The target is an autophagy-related protein from Alveolata.

Target sequence: MAATTSLKESIPFEKRAAEATRILAKYPDRIPVICEKAPTCTLPEIQKKKFLVPSSMLCWEFKGIVLNNIHKVQQTAGGAMSSQEVIYLLADNKATKTGAPLAEIYENHKSDDGFLYMTYTAENTLGAVSSRLPL

Starting minibinder: NQQQQQQEELLKEFLEFQRIMFINLLQDLAREFRANGGSESAIFEIIEGLIQFRERMKEYIEAFKKKMQQ

Structure prediction before any mutation:
Amino acid sequence: MAATTSLKESIPFEKRAAEATRILAKYPDRIPVICEKAPTCTLPEIQKKKFLVPSSMLCWEFKGIVLNNIHKVQQTAGGAMSSQEVIYLLADNKATKTGAPLAEIYENHKSDDGFLYMTYTAENTLGAVSSRLPL
Amino acid sequence: NQQQQQQEELLKEFLEFQRIMFINLLQDLAREFRANGGSESAIFEIIEGLIQFRERMKEYIEAFKKKMQQ
């Protein structure tokens, strides 16, 4: 079974950079984010992968947008949103600081093409010791 | 009755989504607390995160109230 190709792998750098440059020129207060499912994750793949969000948006608020998109896919498939579903957002394969504004995440983790690339996963297993609520 | 049932379902969905967001926030704060060694400064970051949630929740509640008035 072939793995789904990421936007970064499927679109040439020059096209991605041109799009990000145009977006940032038109919307200087916004953060262009590409968010995709982690390759090994069993969560549904969301249809909307490109987001243009206020720079002051907090990381946990953006996670809420991602969760809502996952929920929509699950509802279309006949499932109900699980009250126990927890996801993790990664940038550069590292957990993002939940209380930080996306502008901070962007400055620290933006790609050379001008986009912030993030992934979501159900498991906190990428490069870290897995843990759940405490302690 | 039908309008009341629709409004009750919208409220249920709103509250359920806020609960899920809160659970996710708590998991992230706990993870960050452990990553920072459980120091006193990490406790203050938890408190700040909860204050942020409260302030954003006020905005979400106002948006929901306006939606329900339409």

All structures and binding effects here are computed predictions, not measurements.

In the first trial, M21F/N24V is predicted to render the binder far less potent than its parent, the starting design. On the binder's first helix, Met21 rests against target Trp60, while the larger Phe21 also reaches Glu61 and Gly64. Val24 stays against target Lys63 but cannot make Asn24's hydrogen bonds to the backbone of Glu85 and Ile87. The binder shifts, and neither mutation is kept.

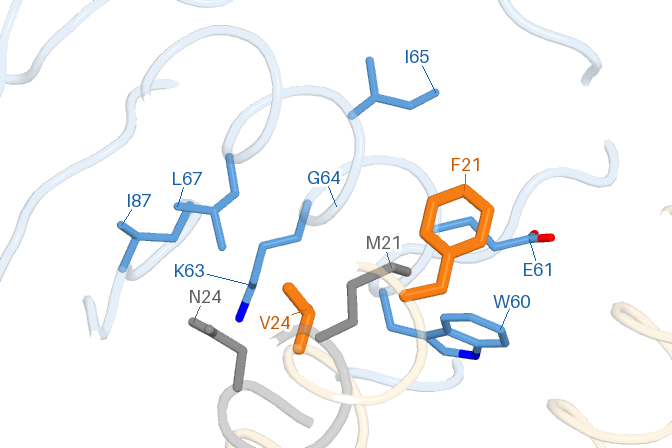
M21F/N24V near target Trp60, Lys63 and Gly64, with old side chains gray, new ones orange and target residues blue. The close-ups each come from a single predicted structure, whose polar contacts are dashed; the text goes by what most predictions agree on, which may be fewer bonds.

E16Q/M21F presumably makes the binder far inferior to the parent. Glu16 has no stable partner, and Gln16 only grazes target His71. Phe21 again spreads across target Trp60, Glu61 and Gly64. With M21F common to both losses, a rigid ring may suit this spot less than flexible methionine does.

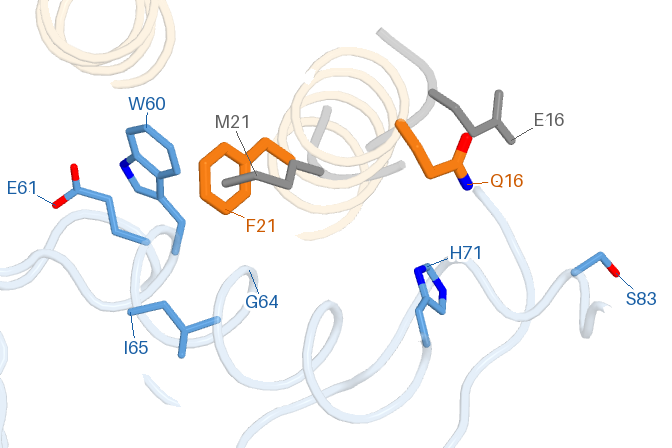
E16Q/M21F beside target Trp60, Gly64 and His71.

The predicted grip of the L29D/E45A variant loosens sharply. In the parent, Leu29 leans on target Thr98 and Glu45 forms a salt bridge with target Lys97. The mutations put a charge at the first contact and remove one from the second, but the variant has no reliable placement to show which matters.

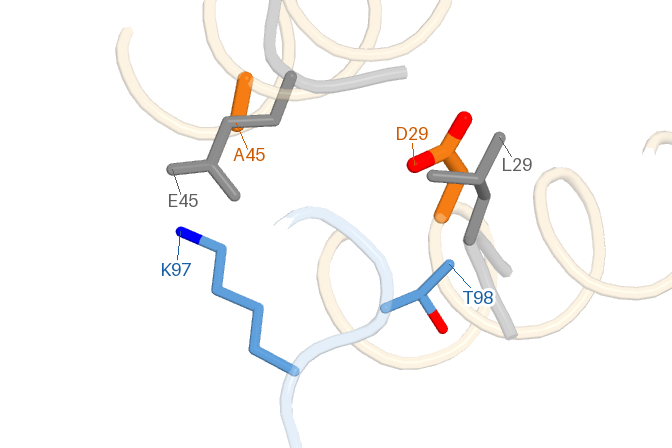
L29D/E45A with target Lys97 and Thr98.

Computed against the parent, L26H/F33M is strongly negative for binding. Neither position holds the target steadily before or after, yet binder Leu29 and Glu32 lose contacts with target Thr98. The original hydrophobic side chains may support the binder's own fold, which would make the damage indirect.

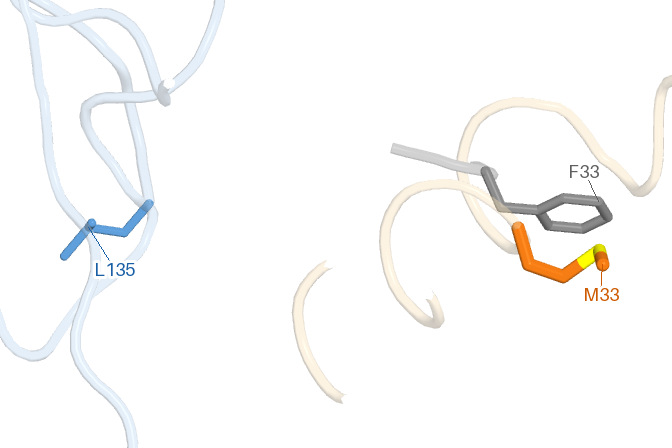
F33M with target Leu135.

The binder with N24L/R56Y should bind much less avidly than the parent. Leucine cannot reproduce Asn24's hydrogen bonds to the target backbone. On the second helix, tyrosine lacks the charge that pairs Arg56 with target Glu61. Either loss could matter, but the variant's bound position is uncertain.

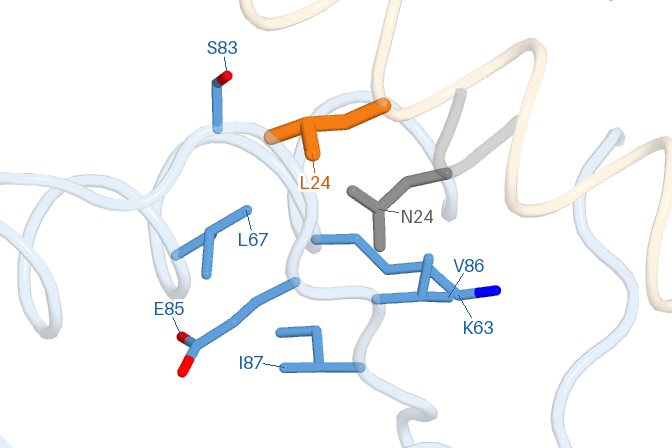
N24L among target Lys63, Glu85 and Ile87.

F17L/R31I is expected to leave the binder far less potent. The parent's Phe17 lies against target Gly64 and Asn68, while Arg31 only brushes the area around target Tyr88. Glycine leaves room on a helix surface that a broad ring may cover better than leucine, though no trustworthy pose emerges to confirm this.

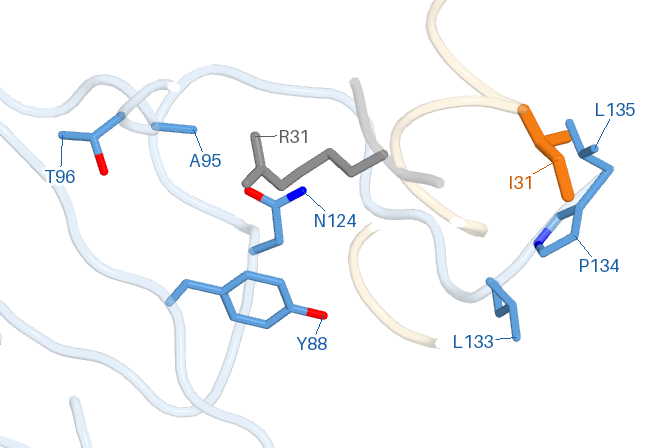
R31I, overlaid on the parent's pose, near target Tyr88, Ala95, Thr96 and Asn124.

In predicted binding, I23V/L29D is far inferior to the parent. Ile23 starts with only a glancing contact to target Val86, and the variant cannot be placed with confidence. L29D has now appeared in two such results, suggesting that a short, charged side chain is a poor substitute for leucine beside target Thr98.

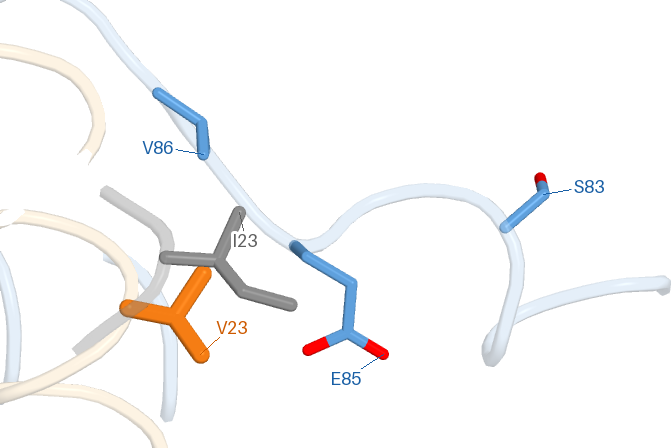
I23V near target Ser83, Glu85 and Val86.

The modelled grip of the Q27T/G49Q variant tightens. Thr27 keeps Gln27's contact with target Val86 but lets go of Leu133. On the second helix, where Gly49 had no lasting contact, Gln49 hydrogen-bonds to target Trp60 and sits against Gly99. This added reach plausibly outweighs losses elsewhere, including binder Glu45's salt bridge, although neither mutation is tested alone. The variant becomes the parent.

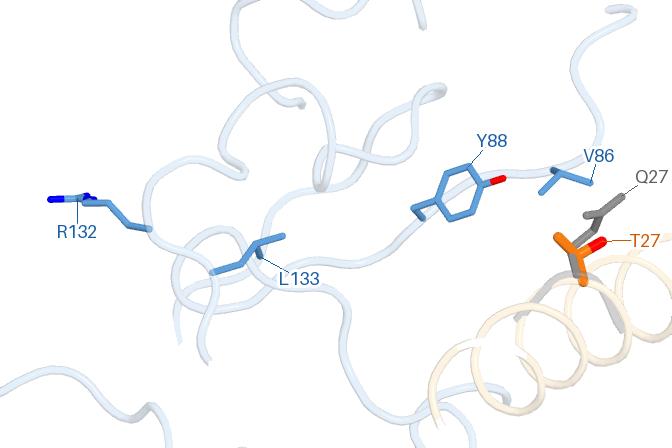
Q27T with target Val86, Tyr88 and Leu133.

Computed against this new parent, N24V/E45Q is about flat for binding. Val24 gives up Asn24's hydrogen bonds and nestles against target Trp60 and Lys63, while Gln45 loses Glu45's faint touch on target Lys97 and Gly99. The binder shifts, bringing its Ile20 onto target Gly64 and Leu67. New nonpolar packing may offset the lost bonds, and the parent stays.

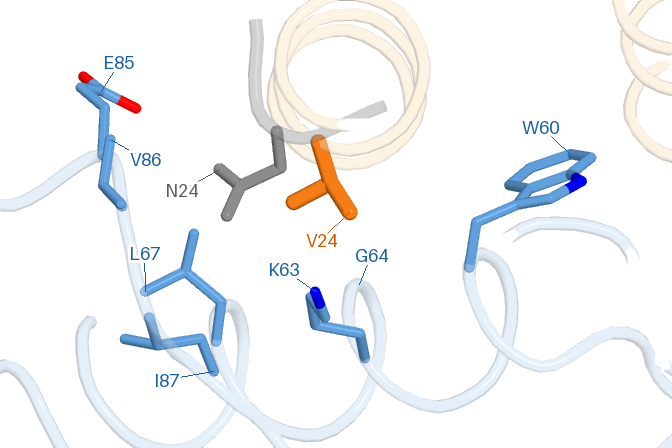
N24V among target Trp60, Lys63 and Leu67.

With I20Y/Y60K, the binder should bind less avidly than the parent. Ile20 only skims target Leu67 and Glu85, whereas Tyr20 presses on both, reaches Met81 and Gln84, and bonds to the Glu85 backbone. However, binder Asn24 loses its own bond to that backbone, Met21 leaves target Trp60, and Lys60 drops Tyr60's hydrogen bond to target Glu61. The new contacts apparently do not repay those losses.

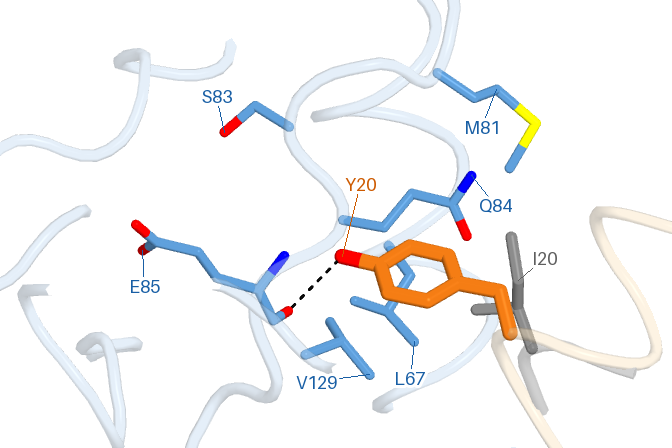
I20Y beside target Leu67, Met81, Gln84 and Glu85.

N24L/L25I renders the binder far less potent in the prediction. It removes Asn24's polar group and reshapes Leu25, which rests on target Trp60. As in the earlier N24L trial, no dependable pose results. Leucine may be too bulky where valine fits, though isoleucine's different branching next door could also hurt.

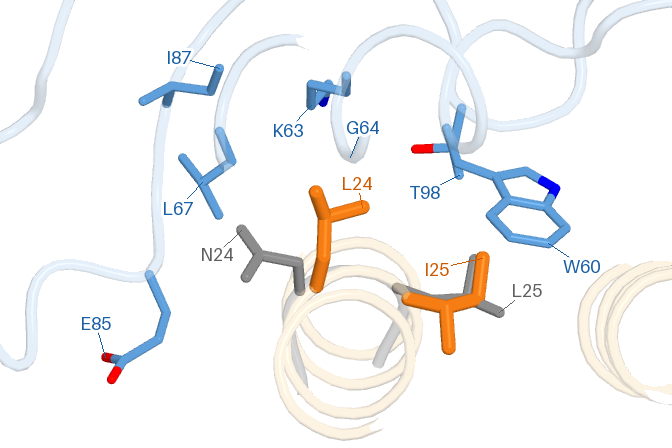
N24L/L25I with target Trp60, Lys63 and Glu85.

R31E/E32Q presumably makes a much poorer binder than the parent. Glu31 retains Arg31's packing against target Tyr88 and adds hydrogen bonds to Tyr88 and Asn124. Gln32, however, loses Glu32's hold on target Lys97 and Thr98. An acid may be preferable beside that lysine-bearing loop, although binder Phe17 and Met21 also lose contacts.

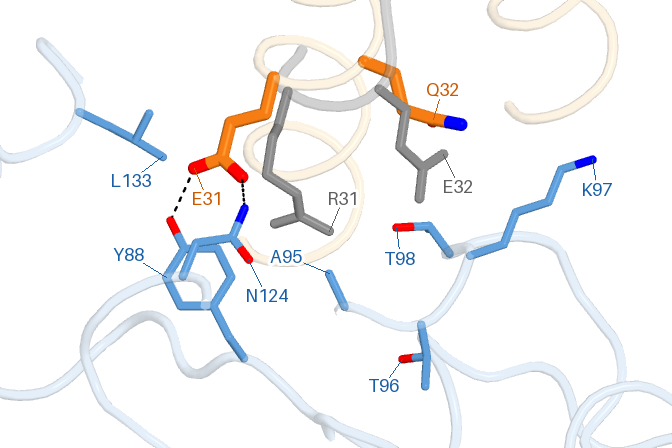
R31E/E32Q near target Tyr88, Lys97, Thr98 and Asn124.

The grip of the N24V/E48K variant is predicted to tighten. Val24 exchanges Asn24's hydrogen bonds for packing against target Trp60, Lys63 and Leu67. The pose shifts, and binder Ile20 settles onto target Gly64, Leu67 and Asn68. Position 48 makes no stable target contact as either glutamate or lysine. Since N24V only broke even alongside E45Q, the accompanying mutation seems to matter, in a way the contacts do not explain. Both mutations join Q27T/G49Q in the new parent.

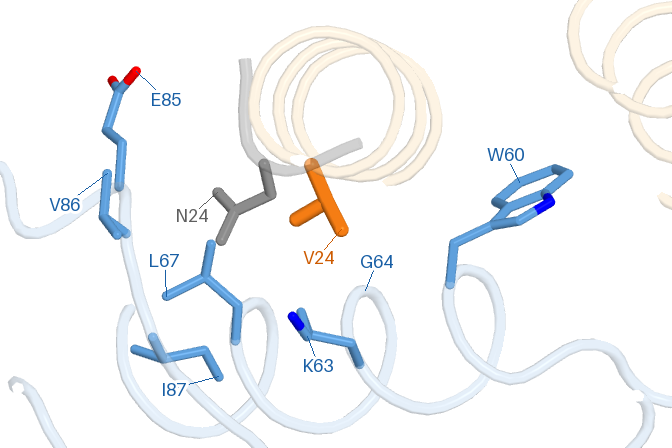
N24V with target Trp60, Lys63, Gly64 and Leu67.

For M21Q/L29F, the computed outcome is strongly negative for binding. Met21 now spans target Trp60, Glu61 and Gly64, while Gln21 packs only against Trp60 and bonds to the Glu61 backbone. Phe29 meets target Thr98 more fully than Leu29 does, but binder Gln49 loses its hydrogen bond to target Trp60. A polar amide may be a poor replacement for methionine's greasy tip.

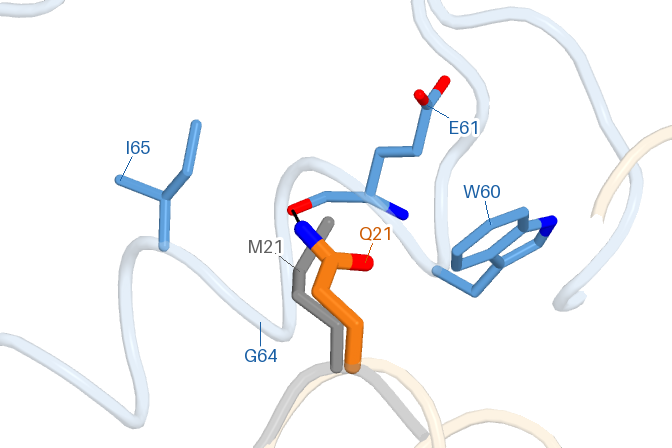
M21Q beside target Trp60, Glu61 and Gly64.

The E16Q/L25F binder should bind far less avidly than the parent. Gln16 turns Glu16's light touch on target His71 into a hydrogen bond, and Phe25 lies against target Trp60 as Leu25 did. Binder Gln49 again loses its bond to that tryptophan, perhaps because the larger ring disturbs the fit around it.

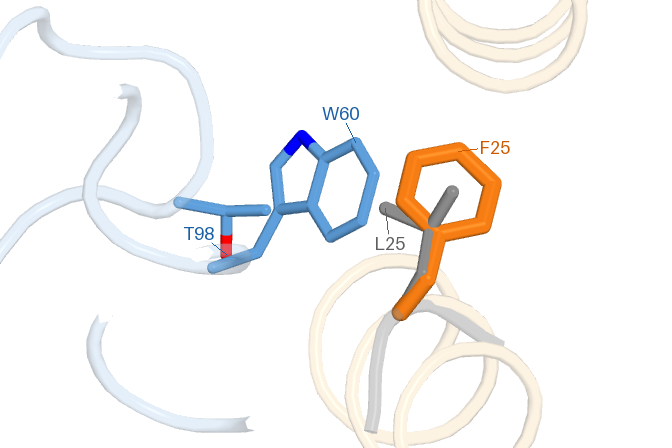
L25F with target Trp60 and Thr98.

F17L/L25F is predicted to render the binder less potent. Phe17 covers target Ile65 and Asn68, but the smaller Leu17 keeps only Asn68. Phe25 touches target Thr98 as well as Trp60, yet binder Gln49's hydrogen bond disappears once more, consistent with crowding near the tryptophan.

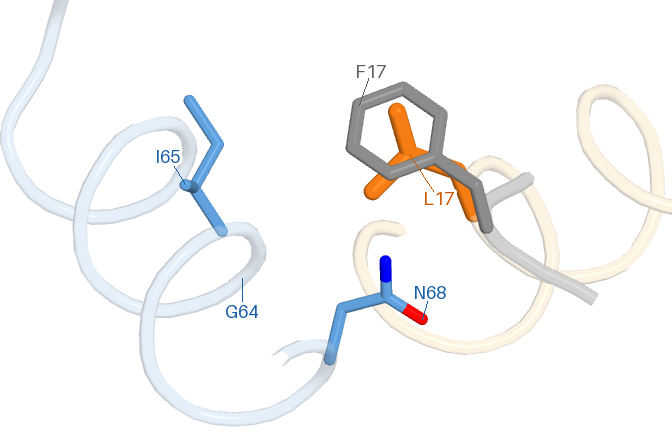
F17L beside target Gly64, Ile65 and Asn68.

In terms of binding, E16V/R56K presumably leaves the design on par with the parent. Val16, like Glu16, merely grazes target Asn68 and His71. Lys56 preserves Arg56's salt bridge to target Glu61 and its hydrogen bond to the Ser56 backbone, suggesting that either long, positive side chain serves. The parent is retained.

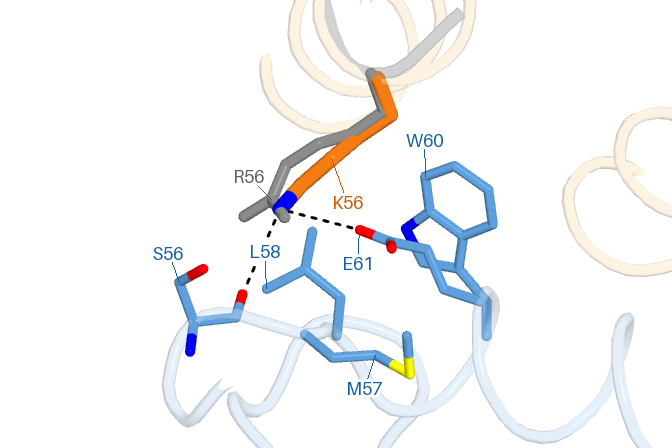
R56K with target Ser56, Leu58, Trp60 and Glu61.

The computed grip of the I23Q/L25F variant loosens. Gln23 replaces Ile23's packing against target Glu85 with a bond to its backbone, while binder Arg19 loses its salt bridge to the same glutamate. Phe25 stays on target Trp60, and binder Gln49's bond is missing, as in every L25F variant. Either disturbance could contribute.

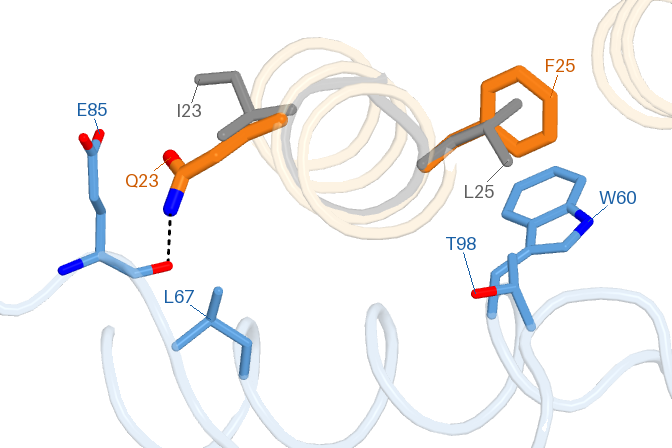
I23Q/L25F near target Trp60 and Glu85.

Computed against the parent, R19H/F53Y is negative for binding. Histidine, shorter and mostly neutral, does not maintain Arg19's salt bridge with target Glu85. Tyr53 rests on target Trp60 just as Phe53 does, so the lost charge pair is the more visible explanation, though a cost from the added hydroxyl remains possible.

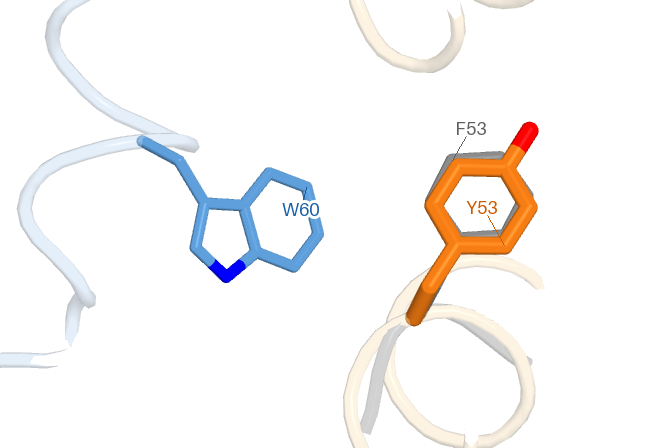
F53Y beside target Trp60.

The best design overall carries N24V/Q27T/E48K/G49Q. It is predicted to bind better than the starting design, with a confidently modelled interface.

Final sequence: NQQQQQQEELLKEFLEFQRIMFIVLLTDLAREFRANGGSESAIFEIIKQLIQFRERMKEYIEAFKKKMQQ

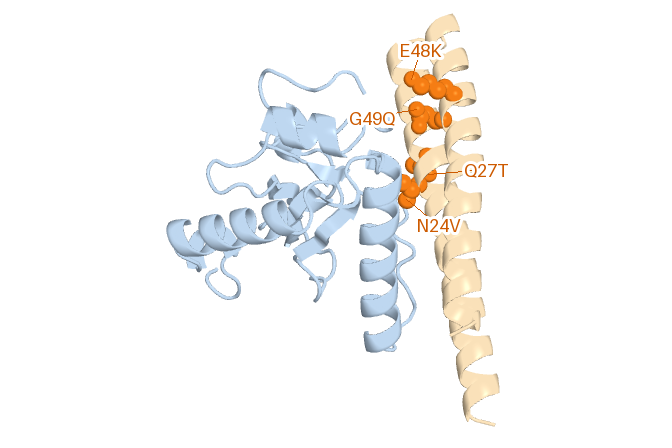
The final complex, with the target pale blue, the binder pale orange and the N24V/Q27T/E48K/G49Q side chains as orange spheres.

The predictions favor a binder that surrounds target Trp60 with well-fitted hydrophobic side chains: flexible Met21, compact Val24, Leu25 and aromatic Phe53, with Gln49 adding a hydrogen bond. Binder Phe17 and Ile20 extend that packing along the target helix from Gly64 to His71. Around this core, they favor complementary charges, with binder Arg19 facing target Glu85, Asp28 facing target Lys63, and arginine or lysine at 56 facing target Glu61. Hydrogen bonds from binder Glu32 to target Thr98 and from binder Tyr60 to target Glu61 complete the rim.

Because the mutations come in pairs, the warnings are inferences. The predictions argue against phenylalanine at binder positions 21 and 25, glutamine at 21, leucine at 17 and 24, and aspartate at 29, and they suggest caution with Leu26 and Phe33, which may support the fold. Above all, they favor preserving the fit around target Trp60 over adding contacts at its expense.